# A nanobody against a cyanobacterial hydrogenase maturation protease

Our target was a hydrogenase maturation protease from Cyanobacteriota: MLPSTQISPPITRRTSSLTSPRTSAQAPTTAEYDFLIIGYGNELCGDAAVGPWVAMSVADWQLPAVKSVAVPQLIPELTAELAQTNYVMFVDACGHNRIRTVQIAPIVVCEQPPSRAFAAHTYDPLSLLNLTQRLYHRYPQAWLLQIPIESCDLGGDLSSKAHQGCDRALRSIEQFLITYRRPVFGERYGHNASV

We began with this nanobody: EVQLVESGGGLVQPGGSLRLSCTTSTSKYLIQAMGWYRQAPGKQRELVASITSTGRTNYADSMKGRFTISRDNARNTVFLEMNNLTTEDTAVYYCNARLRGFYQPPEDYWGQGTQVTVSS

A model of the two together, with the target as the first chain:
């Protein structure tokens, strides 16, 4: 079964890296929410915290059918959340100048070989999705958003590069949510800030 | 620690135009939204326009078509282009920024205000 509708090849204002949907081994379910955002990274290490920063900012949008969580690292308890959503975006830092701007790429889920799955005591998005499939017999369609950073200094503030990366990531996430689900935006700002 | 620096107010003739700007300096916060409010003498502060970090705008009904809000993300600066001004637009205009700290709810910060006077 292919993804139910289109994975829209281009995001009109951003990269079109969402053109390669994963193998459609799952179907949409009666999920509690359509989208899950998981921002992860060591919040004590300056620019490494961009994932959690972005996730918290998305949560502030208070969008219906969108859940956003910030965690210091990916943990197996998140599989329960992953089993309850149609789409997930993982948000992470990318160091060592490996990318020049925010990038979104699909995660292709395949069965891991019969290696030691529990040897992944430190989880990455792929291993967490594989665990979700094993525990719940389903997993969401998934993407990884990577934010370029400068450094991971203990106790440091976000660098200007990381700050700008967070802003670009938030714009990319908003466009992504519009593409896959037409959530209500923009109603949150206005007269409720009356002094 | 949070500073909002406003500029661009002044005296203008009816039908004229002004451009307000506001720059924020925040090393410990992410900007969730920025905007402009105004307060005329004897009236309550009211929204003029706001813009989110993602570029979504919101305008008070009375300002639609005459005012345009925009943001320069690289410099954390928000602009308000005000056209076809009337004497009813005379007010102190305040910059607002809604800022998120780490694991803290967003909070509103305000500039000192800049006077806009429209006189015939």
């Amino acid at each position: 079964m292919l993804p139910s509708t289109q994975i829209s090849p281009p995001i009109t204002r951003r990269t079109s890296s969402l053109t390669s949907p994963r193998t459609s081994a799952q179907a949409p379910t009666t999920a509690e929410y359509d989208f899950l955002i998981i921002g992860y990274g060591n919040e004590l290490c300056g620019d490494a915290a961009v994932g959690p920063w972005v996730a918290m900012s998305v949560a502030d949008w208070q969008l219906p059918a969108v859940k956003s969580v910030a965690v210091p690292q990916l943990i197996p308890e998140l599989t329960a959340e992953l089993a309850q959503t149609n789409y997930v975006m993982f948000v992470d830092a990318c160091g060592h100048n490996r990318i020049r701007t925010v990038q979104i790429a699909p995660i292709v889920v395949c069965e891991q070989p019969p290696s030691r799955a529990f040897a992944a005591h430190t989880y990455d998005p792929l291993s967490l999705l594989n665990l979700t499939q094993r525990l719940y017999h389903r997993y969401p369609q998934a993407w990884l958003l990577q934010i370029p950073i400068e450094s991971c200094d203990l106790g440091g503030d976000l660098s200007s590069k990381a700050h700008q990366g967070c802003d670009r990531a938030l714009r990319s996430i908003e466009q992504f949510l519009i593409t896959y689900r037409r959530p209500v935006f923009g109603e949150r700002y206005g007269h409720n800030a009356s002094v | 620690e949070v500073q909002l620096v406003e500029s661009g107010g002044g005296l203008v003739q009816p039908g004229g135009s002004l451009r307000l700007s506001c720059t924020t300096s925040t090393s410990k916060y992410l900007i969730q939204a920025m905007g402009w409010y105004r307060q005329a003498p004897g009236k309550q502060r009211e929204l003029v326009a706001s813009i989110t970090s993602t570029g979504r705008t919101n305008y008070a009904d009375s300002m639609k078509g005459r005012f345009t809000i925009s943001r320069d993300n690289a410099r954390n600066t928000v602009f308000l282009e005000m056209n076809n001004l009337t004497t009813e637009d005379t007010a102190v205009y305040y910059c607002n920024a809604r800022l998120r700290g780490f694991y803290q709810p967003p909070e509103d910060y305000w500039g000192q205000g800049t006077q806009v006077t429209v006189s015939s």

Residues are numbered sequentially along each chain, without an antibody numbering scheme. Every structure and effect on binding came from computation, not experiment.

The site was largely helical. One stretch of the target supplied W53, M56, D60 and W61, another supplied H163, C166, L170, R171 and E174, and loops added E43 and D157. Each design mutated the best binder so far, which I'll call the reference, and was compared with it.

## Around the target's D60 and W53

The first design combined R56F and R100N, and its affinity was estimated to be far below that of the reference, our starting nanobody. The binder's R56, in CDR2, had formed a salt bridge with target E174, while R100, in CDR3, had formed one with target D60. Neither replacement carries a charge, and the variant could not be placed reliably on the target. Either loss might have been responsible.

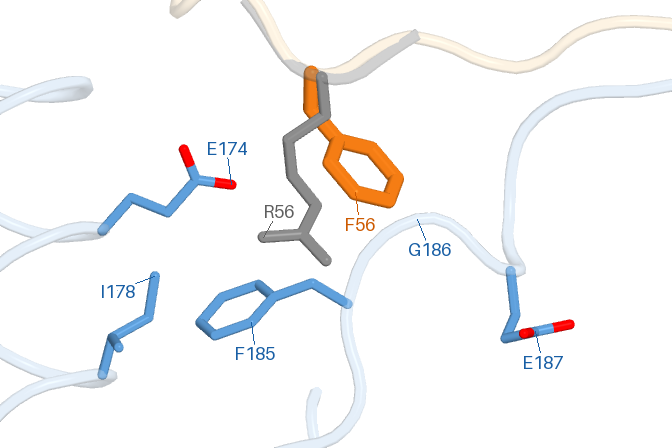
R56F overlaid on the reference pose near target E174 and I178, with the old side chain in gray, the new one in orange and target residues in blue. These views use one predicted model apiece and draw its polar contacts as dashes; a bond that most other predictions lack is treated as absent in the text.

Computationally, the binder carrying Q32L and A33S, both in CDR1, bound very unfavorably, with no dependable pose. Its Q32 had hydrogen-bonded to target D60, which leucine's side chain cannot do. Its A33 had made no steady contact, though this pair alone could not tell us which mutation mattered.

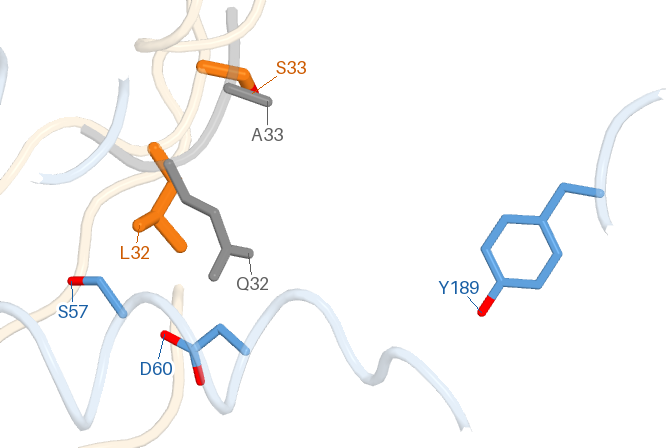
Q32L and A33S, with target S57, D60 and Y189.

With S27P and Y29F, the binder was predicted to engage the target far less strongly, and its position became uncertain. In CDR1, S27 had grazed target D157, L158 and H163, and Y29 had made a backbone hydrogen bond to H163. Phenylalanine keeps the same backbone, but a nearby proline might have reshaped the loop.

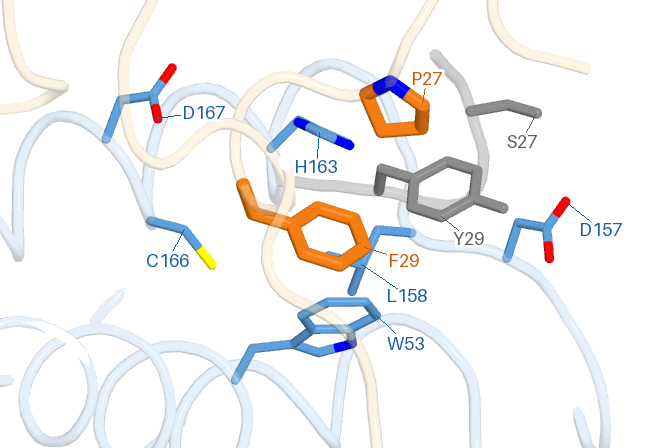
Y29F and S27P overlaid on the reference pose, near target W53, D157 and H163.

Together, K28F and F102M made predicted binding much worse and left no clear pose. The binder's K28 had only brushed target W53 and D157, but F102, in CDR3, had nestled among target E43, A49, P52, W53 and M56. A flexible methionine may fill that mostly nonpolar patch less well than a flat ring, although K28F could also have contributed.

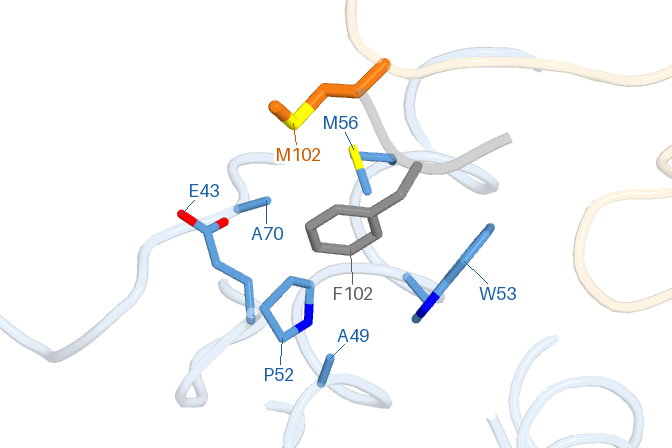
F102M overlaid on the reference pose, among target E43, A49, P52, W53 and M56.

## CDR3 and its neighbors at the interface

The Y103S variant's affinity was estimated to be far lower than the reference's. The binder's tyrosine had hydrogen-bonded to target E43 and rested against both E43 and M56. Serine retains a hydroxyl but is probably too short to do either job, and no trustworthy pose emerged.

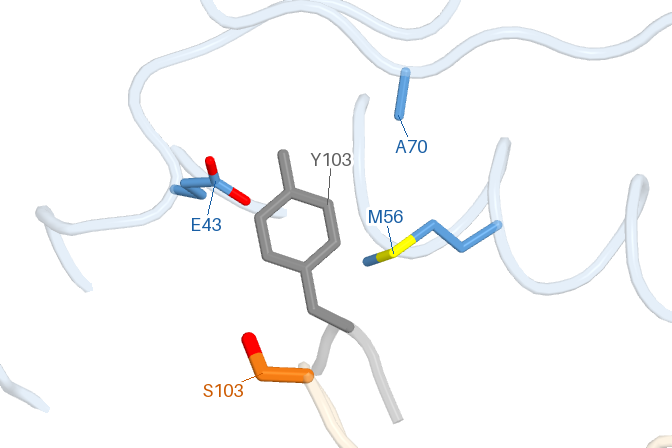
Y103S, with target E43, M56 and A70.

Computationally, the binder with L30F and R98L bound less well than the reference. In CDR1, L30 had sat against target W53, H163 and C166. Phenylalanine kept W53 but traded the other two for S57 and L170 as the pose shifted, perhaps to accommodate the ring. Binder position 98 made no steady contact in either form, but its mutation could still have mattered.

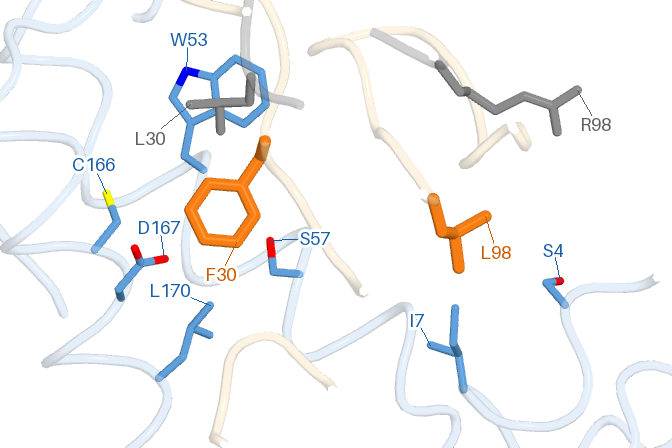
L30F and R98L, with target W53, S57, C166 and L170.

Carrying Y103D and D108G, the binder was predicted to engage the target far more weakly, without a credible pose. Aspartate would put a short, negative side chain where tyrosine had reached the target's negative E43. The binder's D108 had no steady partner, though glycine there might have loosened CDR3.

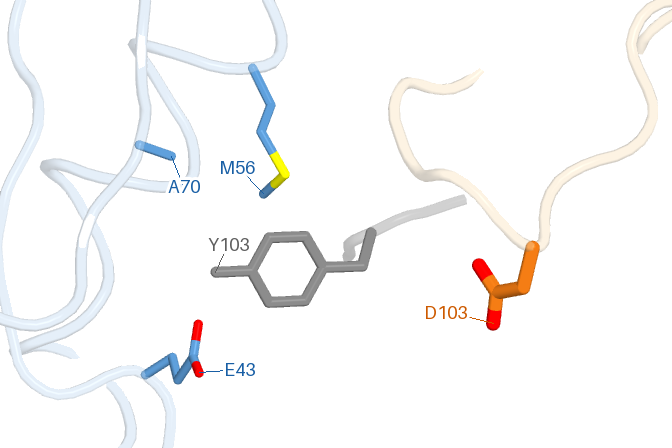
Y103D overlaid on the reference pose, near target E43, M56 and A70.

P106K alone made predicted binding much worse. This CDR3 proline had lain against target D60, so you might expect lysine to gain a salt bridge. Instead, the complex could not be modelled reliably, and the contacts did not explain why.

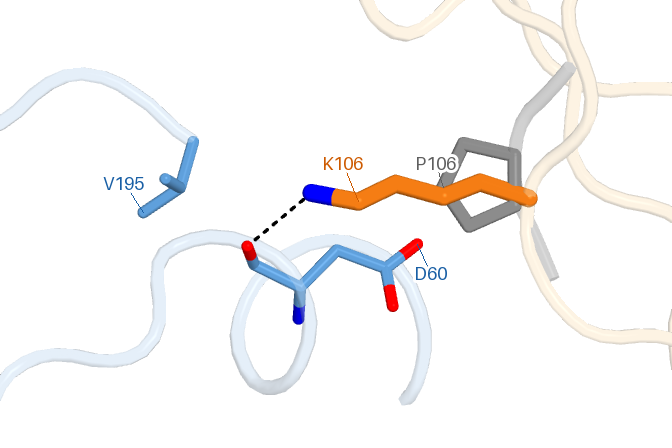
P106K, with target D60 and V195.

For T26A with Y103N, estimated affinity fell far below the reference's, and the pose was unresolved. The binder's T26 had only skimmed target H163. Asparagine can hydrogen-bond but, like serine and aspartate, lacks tyrosine's reach toward target E43 and M56. That suggested length mattered at binder position 103, though T26A was not tested separately.

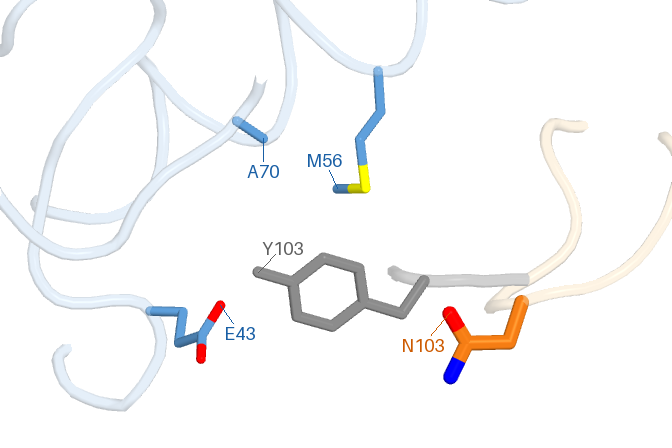
Y103N overlaid on the reference pose, near target E43, M56 and A70.

## The target's E174 and D60

Computationally, the R56E binder bound unfavorably compared with the reference. Its salt bridge to target E174 gave way to two neighboring negative charges, and the pose moved. The binder's T26 gained a backbone hydrogen bond to target H163, and its K28 settled against target D157, but these apparently did not offset the charge reversal.

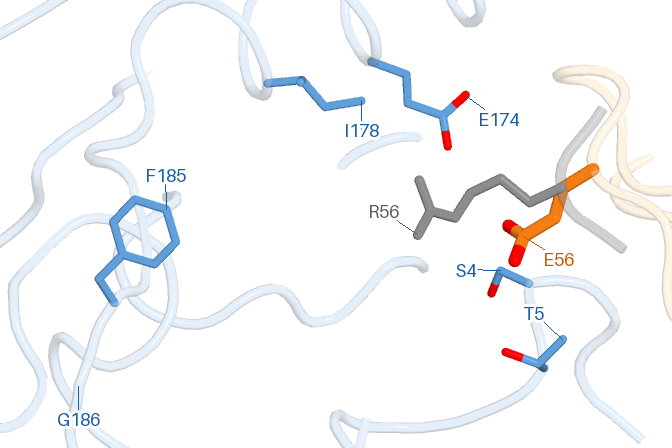
R56E, with target E174, I178 and F185.

With Q32L alone, the binder was predicted to engage the target far less strongly, and again no reliable pose appeared. So this mutation did not need A33S to do harm. A branched, nonpolar side chain probably sat poorly beside the carboxylate of target D60.

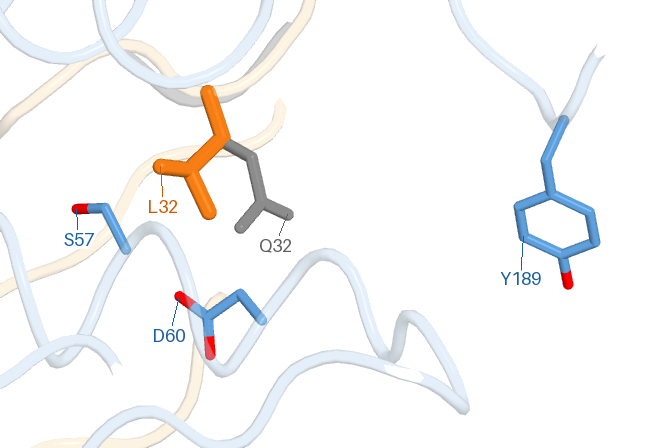
Q32L, with target S57, D60 and Y189.

R98K made predicted binding worse, despite preserving the charge. Neither side chain touched the target steadily, yet the pose shifted and the binder's L30 lost contact with target H163. The arginine may have supported the binder's loops, an indirect role that these contacts could not establish.

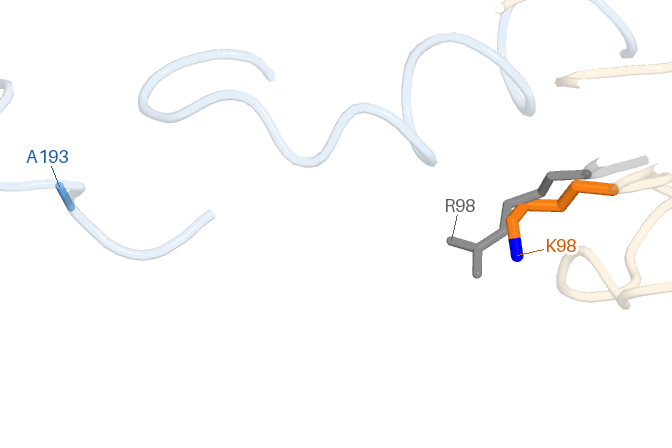
R98K, with target A193.

The Q32S variant's affinity was estimated to be higher than the reference's, and it became the new reference. The pose shifted, and serine only grazed target D60, where glutamine had made a hydrogen bond. That bond was evidently dispensable. Taken with the leucine result, this suggested that a small polar residue let the binder settle more comfortably beside the acid.

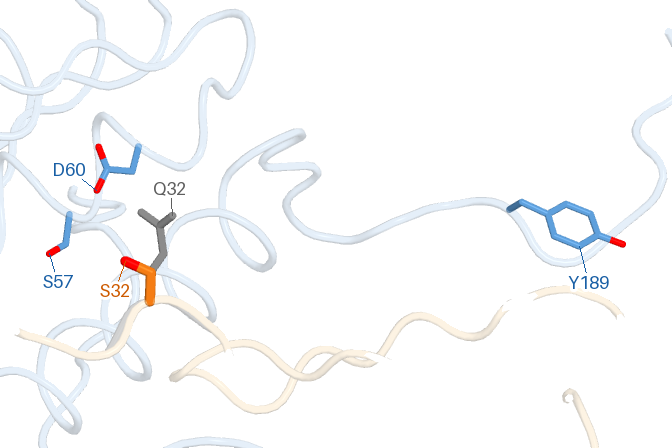
Q32S, with target S57, D60 and Y189.

Computationally, adding S27D and T54Y gave much poorer binding than the Q32S reference. Aspartate brought a negative charge close to target D157. In CDR2, tyrosine kept threonine's contacts with target W61, L170, R171 and E174 but lost the hydrogen bond to E174. The pose moved, and the binder's L30 left target H163. Repulsion, bulk or the missing bond could each have contributed.

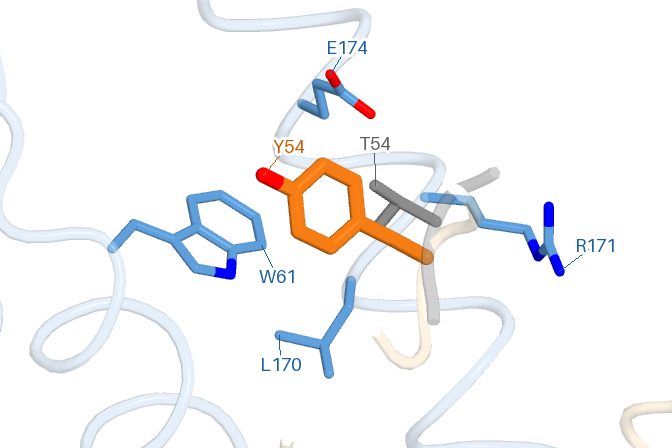
T54Y, with target W61, L170, R171 and E174.

## The surface around the target's W53, M56 and W61

The binder carrying R100W and F102V was predicted to engage the target far less strongly, with no convincing placement. Its R100 had lain along target W53, M56, S57 and D60, forming the salt bridge to D60. Tryptophan offered surface but no charge, while valine offered much less to the patch that F102 had filled. Their effects could not be separated.

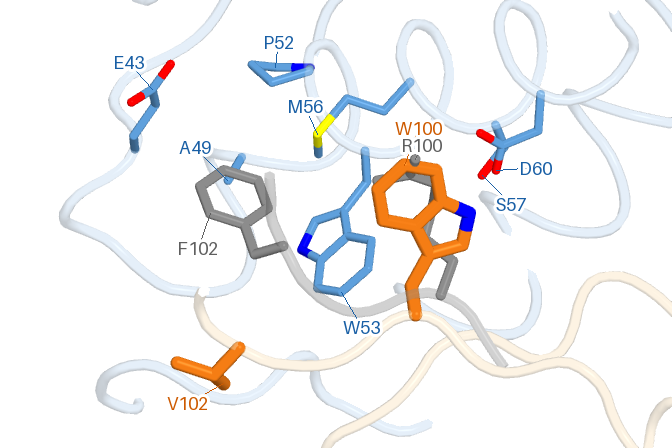
R100W and F102V overlaid on the reference pose, near target P52, W53, M56 and D60.

Y29E made predicted binding much worse and left the pose in doubt. In this reference, the binder's Y29 only lightly touched target W53 and H163, so lost contacts hardly explained the size of the effect. The ring may have helped organize CDR1, or the added charge may have been poorly tolerated.

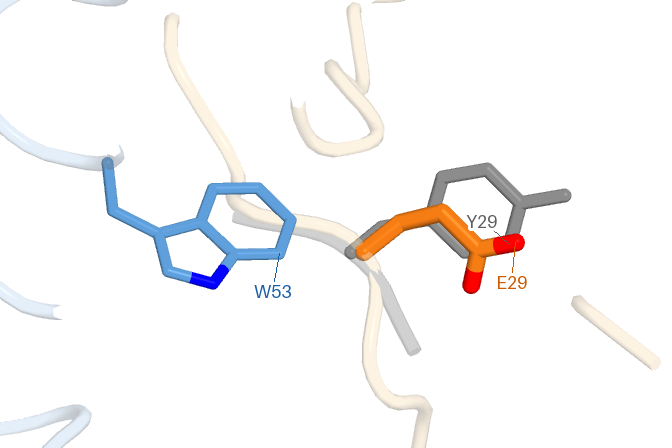
Y29E overlaid on the reference pose, near target W53.

With Y103R and P106L, estimated affinity rose above the reference's, and both mutations were carried forward alongside Q32S. Arginine replaced tyrosine's hydrogen bond to target E43 with a salt bridge, stayed against target M56 and hydrogen-bonded to the backbone of target A70. Leucine lay against target D60, as proline had, while the binder's R100 lost some packing with target S57 and D60. Arginine's reach and charge offered a plausible explanation, but neither mutation was tested alone.

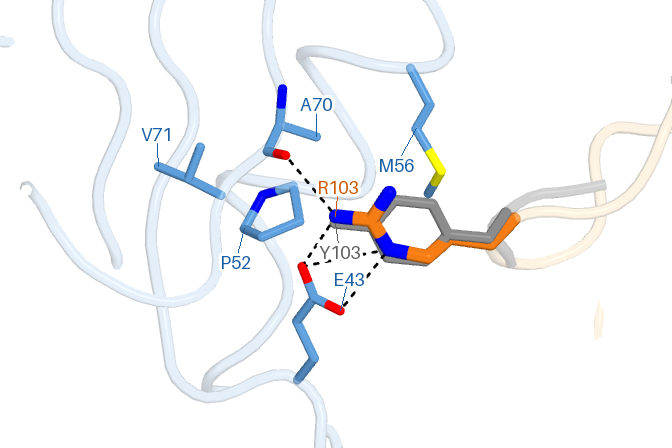
Y103R, with target E43, M56 and A70.

Computationally, the binder carrying T52W bound less well than this updated reference. In CDR2, T52 had made no steady contact, whereas tryptophan reached target W61. However, the pose shifted and the binder's R56 lost its packing against target E174. The new aromatic contact apparently cost more than it offered.

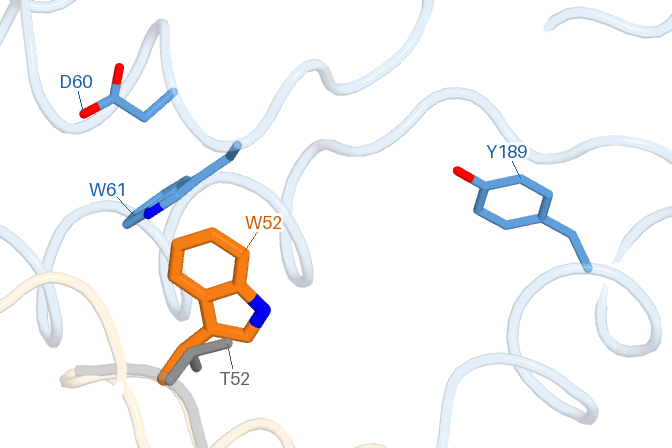
T52W, with target D60, W61 and Y189.

## The whole interface

The best design overall carried Q32S, Y103R and P106L: EVQLVESGGGLVQPGGSLRLSCTTSTSKYLISAMGWYRQAPGKQRELVASITSTGRTNYADSMKGRFTISRDNARNTVFLEMNNLTTEDTAVYYCNARLRGFRQPLEDYWGQGTQVTVSS

It was predicted to bind far better than the starting nanobody, although its modelled interface was only moderately certain.

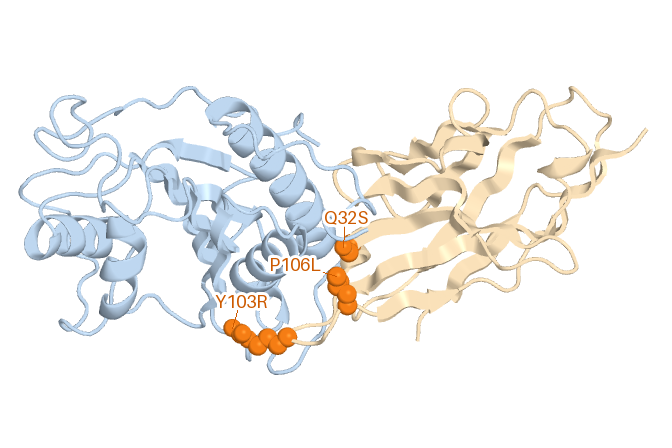
The final complex, with the target in pale blue, the binder in pale orange and side chains that differ from the start as orange spheres.

So what did this target want? The predictions favored positive binder side chains facing its acids: K28 at D157, R56 at E174, R100 at D60 and R103 at E43. Among these, only position 56 had a single mutation to test the salt bridge directly. Position 103 appeared to need a long side chain that could reach target E43 while lying against M56.

Between those charges, the favored binder kept aromatic F102 by target P52, W53 and M56, nonpolar L30 by target W53, H163 and C166, and compact T54 hydrogen-bonded to target E174. The evidence for these three came from paired mutations. Near target D60, the predictions preferred a small polar serine at binder position 32 and accepted leucine at 106 alongside R103. They also favored keeping the binder's Y29, with its backbone bond to target H163, and R98, despite its lack of steady contacts.

They argued against acids facing acids and, in the binder, against short side chains at 103, leucine at 32, lysine at 106 and tryptophan at 52.